The target was the uncharacterized protein sll0720 from Synechocystis sp.

Target sequence: MTADKYTVAINENALKILGEIVFLMGASQNFAKYPVSFIINYLLPSIYLNQYRIYRTVKDNKPIGFACWAFINDQVEKELIENDINLSVEERNSGENIYVLYFIAPFGHAKQIVHDLKNNIFPNKIVKGLRLDKDGKKVLRVATYYC

Starting minibinder sequence: MKKYKVILKADLGDMTVEELFDKFDEKFPGHGEMYGNNDGSVYFEVKEDGIEAEILAEYDEDMIVEEIEAESDDEEDLKKIVSFLSKLGFKPKN

This is the structural model for those sequences.
């Protein structure tokens, strides 16, 4: 099980992306405390599916942001909202509901990333996200964007 | 970039991100938001009650909101957002 996830992550491009994600998480007040298993279990599936974007400055190619998403069916959506929010590779490409799962913007570029998501990645789509409690265990709100 | 922008600072410095969420949920129940799970900022979008605006709030390690940037293409919409934020204890910088 774990070896299959590592197999997905071991190509040279994936290793570069993982390093940039570690840099972004390390610059984030809260994400810097997250275990390596978060990257493997929660981020890497969307990277494998190519359902992510990393944002870099034009001038010096510095990583400044990361966002990842899933396309889920209604049953998976219900489970995501009510239960454990970790989704398998299969579940992340199970249907038509678009969820931004994780969003990392530790240097103040959140607005630019949201504009890219709305205007370039998901134009004319309905996109959802989750507000979680401070422990990350309970969904407090499902936010909806009409892109 | 929106036509009009105001930057506000926490005047007395004690509103948490959680409290700010509660105020946005109450005042603008249909607002959009993008929250990086405590990555230092939260984005809000208001498109209701005839108001269109974008709000970016930045907060510290203790989850205290320090600075808010509000933007709109409509000057009156921005004034309404600034009024809302001012009642929460944020003071316009410019």
């Amino acid at each position: 099980m774990t070896a299959d996830k590592y197999t997905v992550a071991i190509n040279e491009n994936a290793l570069k992306i993982l390093g940039e994600i570690v840099f972004l998480m390390g610059a984030s007040q809260n994400f810097a405390k997250y275990p390596v298993s978060f990257i493997i279990n929660y981020l890497l599936p969307s990277i494998y599916l190519n359902q992510y974007r990393i944002y870099r400055t034009v001038k010096d190619n510095k990583p400044i942001g990361f966002a990842c998403w899933a396309f889920i069916n209604d049953q998976v959506e219900k489970e995501l909202i009510e239960n454990d929010i970790n989704l398998s590779v299969e579940e992340r490409n199970s249907g038509e509901n678009i969820y931004v799962l994780y969003f990392i913007a530790p240097f103040g570029h959140a607005k630019q990333i949201v504009h890219d998501l709305k205007n370039n990645i998901f134009p004319n789509k309905i996109v959802k996200g989750l507000r979680l409690d401070k422990d990350g265990k309970k969904v407090l709100r499902v936010a909806t964007y009409y892109c | 970039m929106k036509k009009y922008k105001v930057i506000l600072k926490a005047d007395l410095g004690d509103m948490t991100v959680e409290e700010l969420f509660d105020k946005f949920d109450e005042k603008f129940p249909g607002h959009g938001e993008m929250y990086g799970n405590n990555d230092g900022s939260v984005y809000f979008e208001v498109k209701e009650d005839g108001i269109e605006a974008e709000i970016l709030a930045e907060y510290d390690e203790d989850m205290i909101v320090e600075e808010i940037e509000a933007e709109s293409d409509d000057e009156e919409d921005l004034k309404k957002i600034v009024s809302f934020l001012s009642k929460l204890g944020f003071k316009p910088k410019n």

All structures and effects on binding described here were predicted computationally, and none was measured in the laboratory.

The predicted effect of F21→E/N38→L on the starting binder was strongly positive. In helix 1, F21 had rested against target R131, whereas the glutamate formed salt bridges with both R131 and R141. Binder loop residue 38 left target N30 to pack against F38, Y102 and I104, and its backbone hydrogen-bonded to that of F103. Charge pairing and hydrophobic burial could each have helped, but the mutations came together and the binding pose shifted. This variant became the working design.

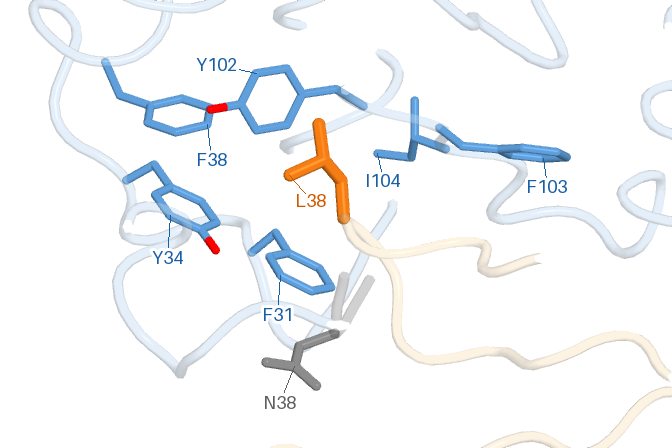
Binder N38→L near target F38, Y102 and I104, with the earlier binder overlaid on the new pose, the old side chain gray, the new one orange and target residues blue. Dashes in these pictures mark polar contacts in a single prediction; the text follows the consensus of the predictions, so the two can differ.

D25→Y/G36→E was predicted to stabilize the complex and was carried forward. In binder strand 2, G36 had only grazed target F103; the glutamate lay against F103, I104, A105 and A110 and hydrogen-bonded to the A105 backbone. Binder Y25, in helix 1, gave up the aspartate's salt bridge to target R141, while binder E18 and D22 gained bridges to R131 and R141, respectively. Filling the space beside position 36 plausibly contributed, although that mutation was not tested alone.

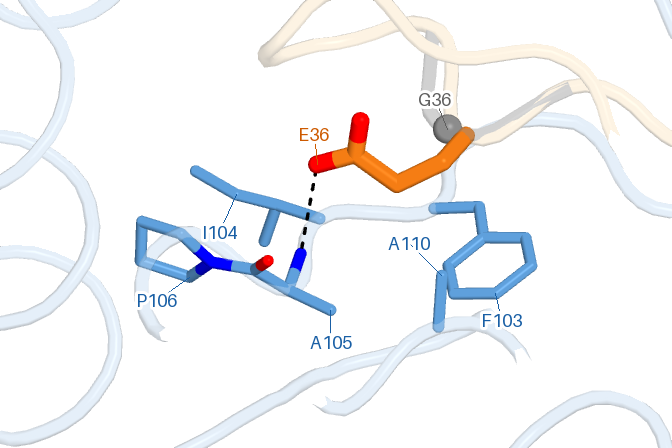
Binder G36→E beside target F103, I104, A105 and A110.

G32→S/E36→I/Y43→F slightly outperformed the working design in silico and replaced it. In binder strand 2, S32 packed against target Y145 and hydrogen-bonded to the Y146 backbone, where glycine had made little contact. Binder I36 lost the bond to target A105 but still met F103, I104 and A110, nonpolar neighbors that probably suited isoleucine. In strand 3, binder F43 kept the tyrosine's contacts with target K111, V114 and Y145. The small gain could not be assigned to any one mutation.

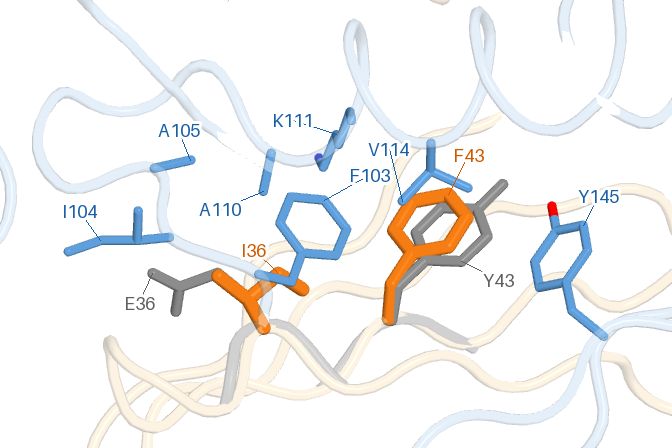
Binder E36→I/Y43→F with target F103, I104, A110, K111, V114 and Y145.

H31→M/I36→Y was predicted to be very harmful, and the working design was retained. Binder loop residue H31 had only brushed target T144 and Y146, while I36 had sat against F103, I104 and A110. The variant could not be placed reliably on the target, so no new contacts were available to explain the result. Tyrosine may have been too bulky for position 36.

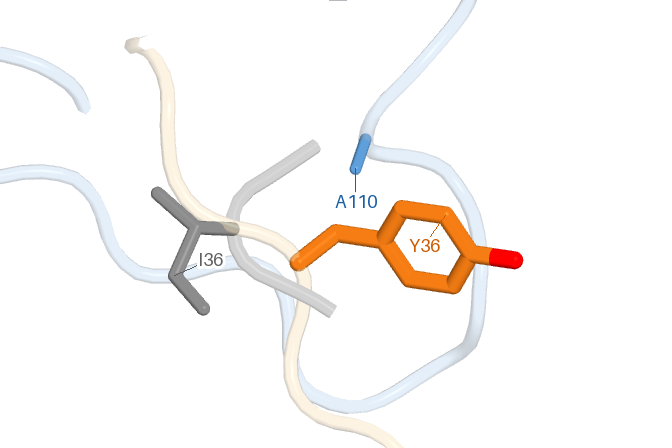
Binder I36→Y near target A110, with the earlier binder overlaid on the new pose.

N37→Y/F43→I underperformed by a wide margin in silico and was discarded. Binder loop residue N37 had hydrogen-bonded to the backbone of target L101, F103 and L130; tyrosine kept only the packing against L132. Binder I43 still met target K111 and V114 and added A110, but lost Y145. Either the missing hydrogen bonds or the lost aromatic contact could have accounted for the decline.

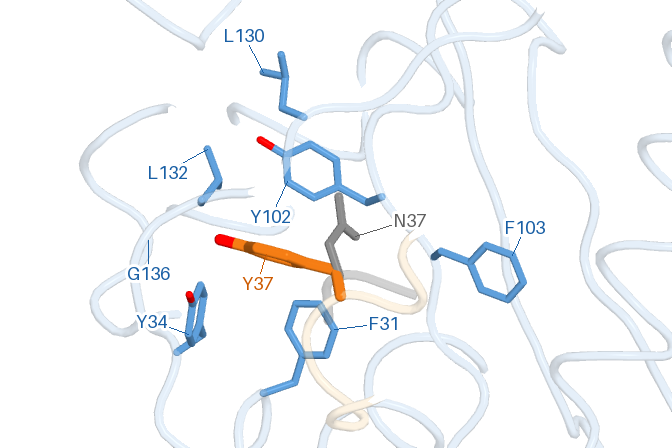
Binder N37→Y among target Y102, F103, L130 and L132.

For D22→Q/N37→Q/D39→Y, the predicted effect was negative, and the mutations were not kept. Binder Q37 preserved the asparagine's hydrogen bonds and also touched target Y102, making the other mutations likelier causes. In helix 1, neutral Q22 lost the salt bridge to target R141. Binder loop residue D39 had hydrogen-bonded to target S28 and the A105 backbone while packing along I104 to P106, whereas tyrosine touched only P106.

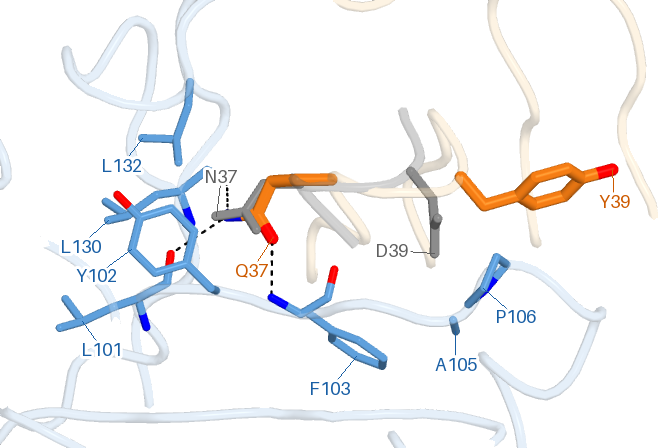
Binder N37→Q/D39→Y with target L101, F103, A105, P106 and L130.

E21→K/L38→G/E54→S was predicted to destabilize the complex and was set aside. Lysine at binder position 21 lost the salt bridges to target R131 and R141, which would be expected to repel it. Binder G38 made additional backbone hydrogen bonds but gave up the leucine's packing against target F31, Y34, Y102 and I104. In strand 4, binder S54 lost the hydrogen bond to target H115. The costs of these losses could not be separated.

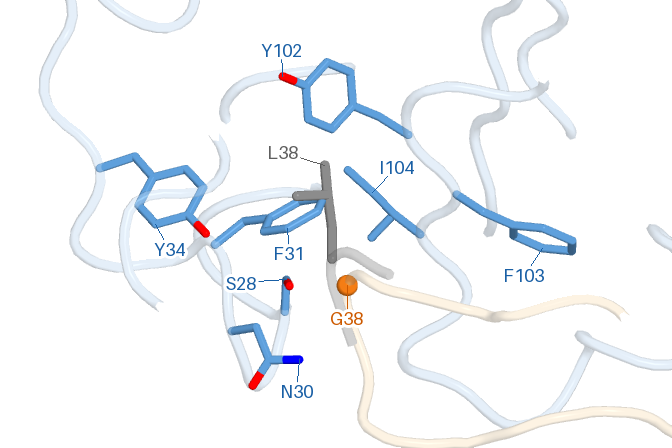
Binder L38→G beside target S28, N30, F31, Y34, Y102 and I104.

Y35→D/I36→D/E45→S had a strongly negative predicted effect, leaving the working design unchanged. In binder strand 2, Y35 had spanned target G129, L130, R131, R141 and A143; aspartate engaged only R131, albeit with a salt bridge. Binder D36 retained only target F103, and S45 in strand 3 lost the salt bridge to target K118 and the hydrogen bond to Y145. The new charge pair apparently could not offset these losses.

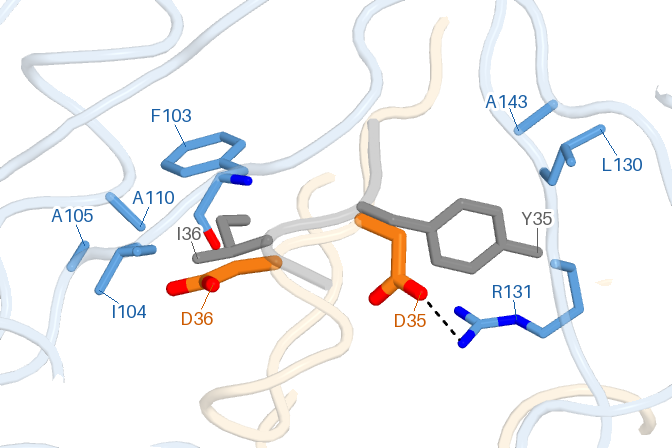
Binder Y35→D/I36→D with target F103, I104, A110, L130, R131 and A143.

Y35→N/I36→A underperformed the working design in silico and was dropped. Binder N35 reached only target R131 and A143. Binder A36 touched target V100 and formed a backbone hydrogen bond with F103, but lacked the isoleucine's packing against F103, I104 and A110. Binder E18 also lost its salt bridges. Since neither mutation added charge, reduced contact was a plausible explanation.

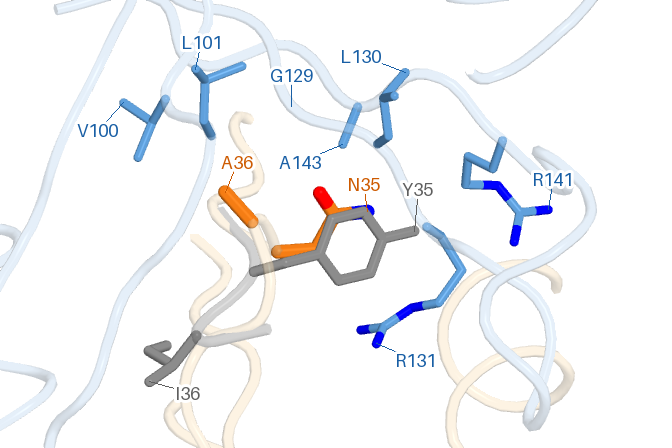
Binder Y35→N/I36→A near target V100, G129, R131, R141 and A143.

I36→D/N37→D was predicted to be harmful and was not adopted. Binder D36 contacted target F103, A105 and A110, but lacked the I104 contact of isoleucine and the A105 hydrogen bond seen earlier with the longer glutamate. Binder D37 exchanged the hydrogen bonds to target L101, F103 and L130 for bonding to the L132 backbone and packing against R131. Partly burying adjacent carboxylates may have cost more than these contacts returned.

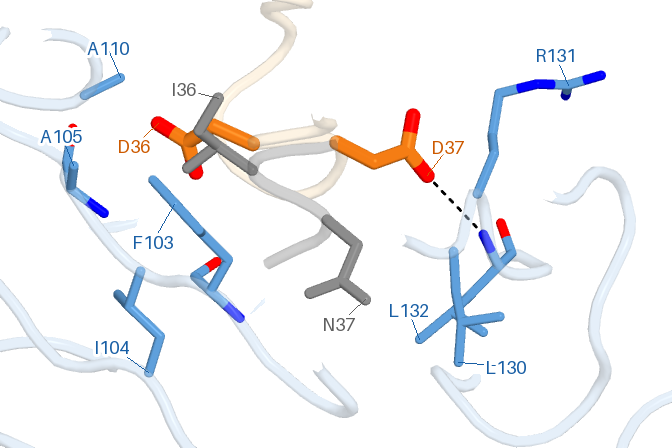
Binder I36→D/N37→D with target F103, A105, A110, R131 and L132.

Y35→N/N37→E/L38→G was predicted to be essentially harmless, but offered no clear gain and was not carried forward. Binder N35 contacted only target L130 and R131, and G38 lost the leucine's packing while adding a backbone hydrogen bond with target N30. Binder E37 kept the backbone pairing with target F103, hydrogen-bonded to N30 and L132, and lay against F31, R131 and L132. These contacts may have compensated, suggesting that binder Y35, N37 and L38 were replaceable in a suitable combination.

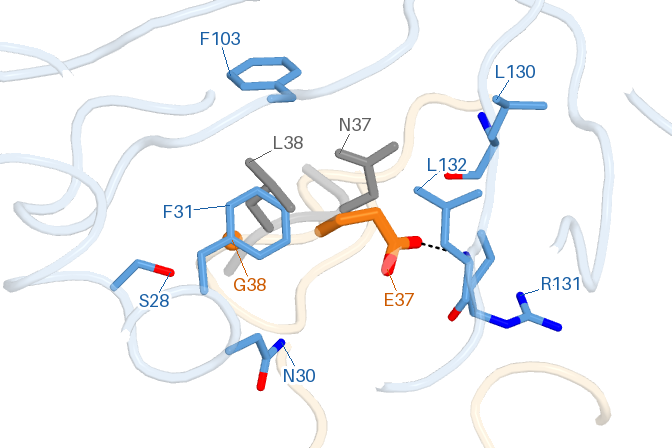
Binder N37→E/L38→G among target N30, F31, F103, R131 and L132.

The predicted effect of Y35→E/I36→G was negative, so the working design stood. Binder E35 traded the tyrosine's broad packing for contact and a salt bridge with target R131 alone, and G36 scarcely reached target F103. Binder E18 again lost its salt bridges. The result was consistent with a need for side-chain packing at position 36, although position 35 may have shared the cost.

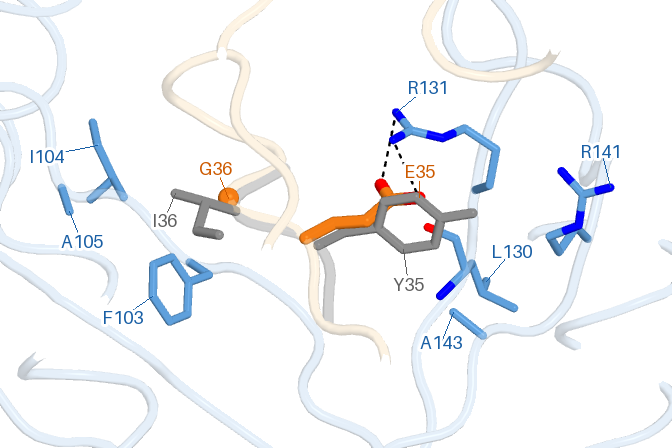
Binder Y35→E/I36→G beside target F103, I104, R131 and R141.

Y35→D/D39→E/E71→R was predicted to destabilize the complex and was rejected. Binder D35 formed a salt bridge with target R131 but covered less surface than tyrosine. Binder E39 kept the hydrogen bond to target A105 while losing S28, I104 and P106. In strand 5, binder R71 replaced a salt bridge to target K111 with a nearby like charge, which was probably repulsive.

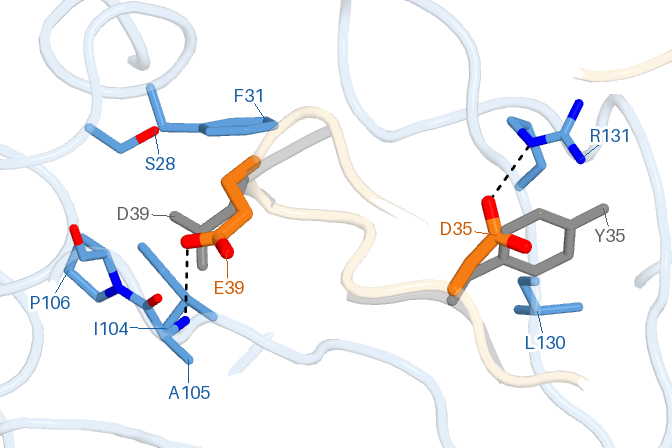
Binder Y35→D/D39→E with target S28, A105, P106, L130 and R131.

E21→F/L38→D greatly underperformed in silico and was not retained. Binder F21 lay against target R131 and R141 but could not pair with their charges. Binder D38 hydrogen-bonded to the backbone of target I104 and stayed near F31, but lost Y34 and Y102. The missing salt bridges and a carboxylate in aromatic surroundings were both plausible causes.

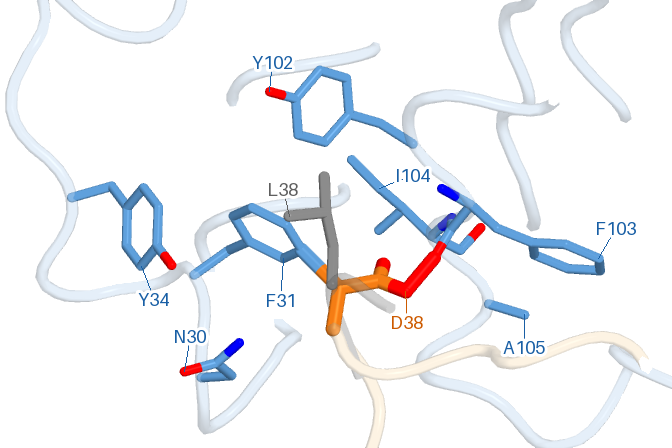
Binder L38→D among target F31, Y34, Y102, F103 and I104.

The best design overall was the third variant, which carried F21→E/D25→Y/G32→S/G36→I/N38→L/Y43→F relative to the start. It far outperformed the starting binder in silico, and its interface was predicted with confidence.

Final minibinder sequence: MKKYKVILKADLGDMTVEELEDKFYEKFPGHSEMYINLDGSVFFEVKEDGIEAEILAEYDEDMIVEEIEAESDDEEDLKKIVSFLSKLGFKPKN

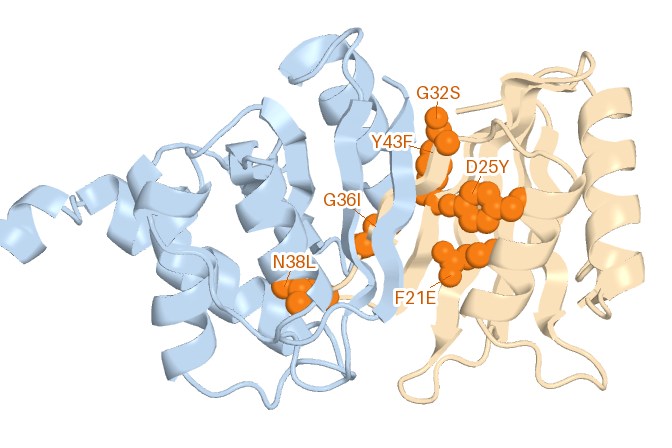
The whole final complex, with the target pale blue, the binder pale orange and side chains that differ from the start shown as orange spheres.

Overall, the predictions favored an interface built on binder strand 2 and the following loop, although every preference was inferred from combined mutations. Hydrophobic M34 and a medium-sized nonpolar residue at 36 covered the surface around target F103, aromatic Y35 lay across target G129 to R131, and L38 met target F31, Y34, Y102 and I104. An amide at binder position 37 and aspartate at 39 supplied hydrogen bonds to the target backbone, with N35, E37 and G38 together offering a comparable alternative. Binder S32 and an aromatic ring at 43 engaged target Y145.

Around this core, the predictions favored acidic binder residues facing the target's basic ones: E18, E21 and D22 toward the R131 and R141 patch, E45 toward K118, and E69 and E71 toward K111. They disfavored variants that neutralized or reversed the charge at binder positions 21, 22, 45 or 71, placed glycine, alanine, aspartate or tyrosine at 36, introduced tyrosine at 37 or 39, or put aspartate at 35, 37 or 38.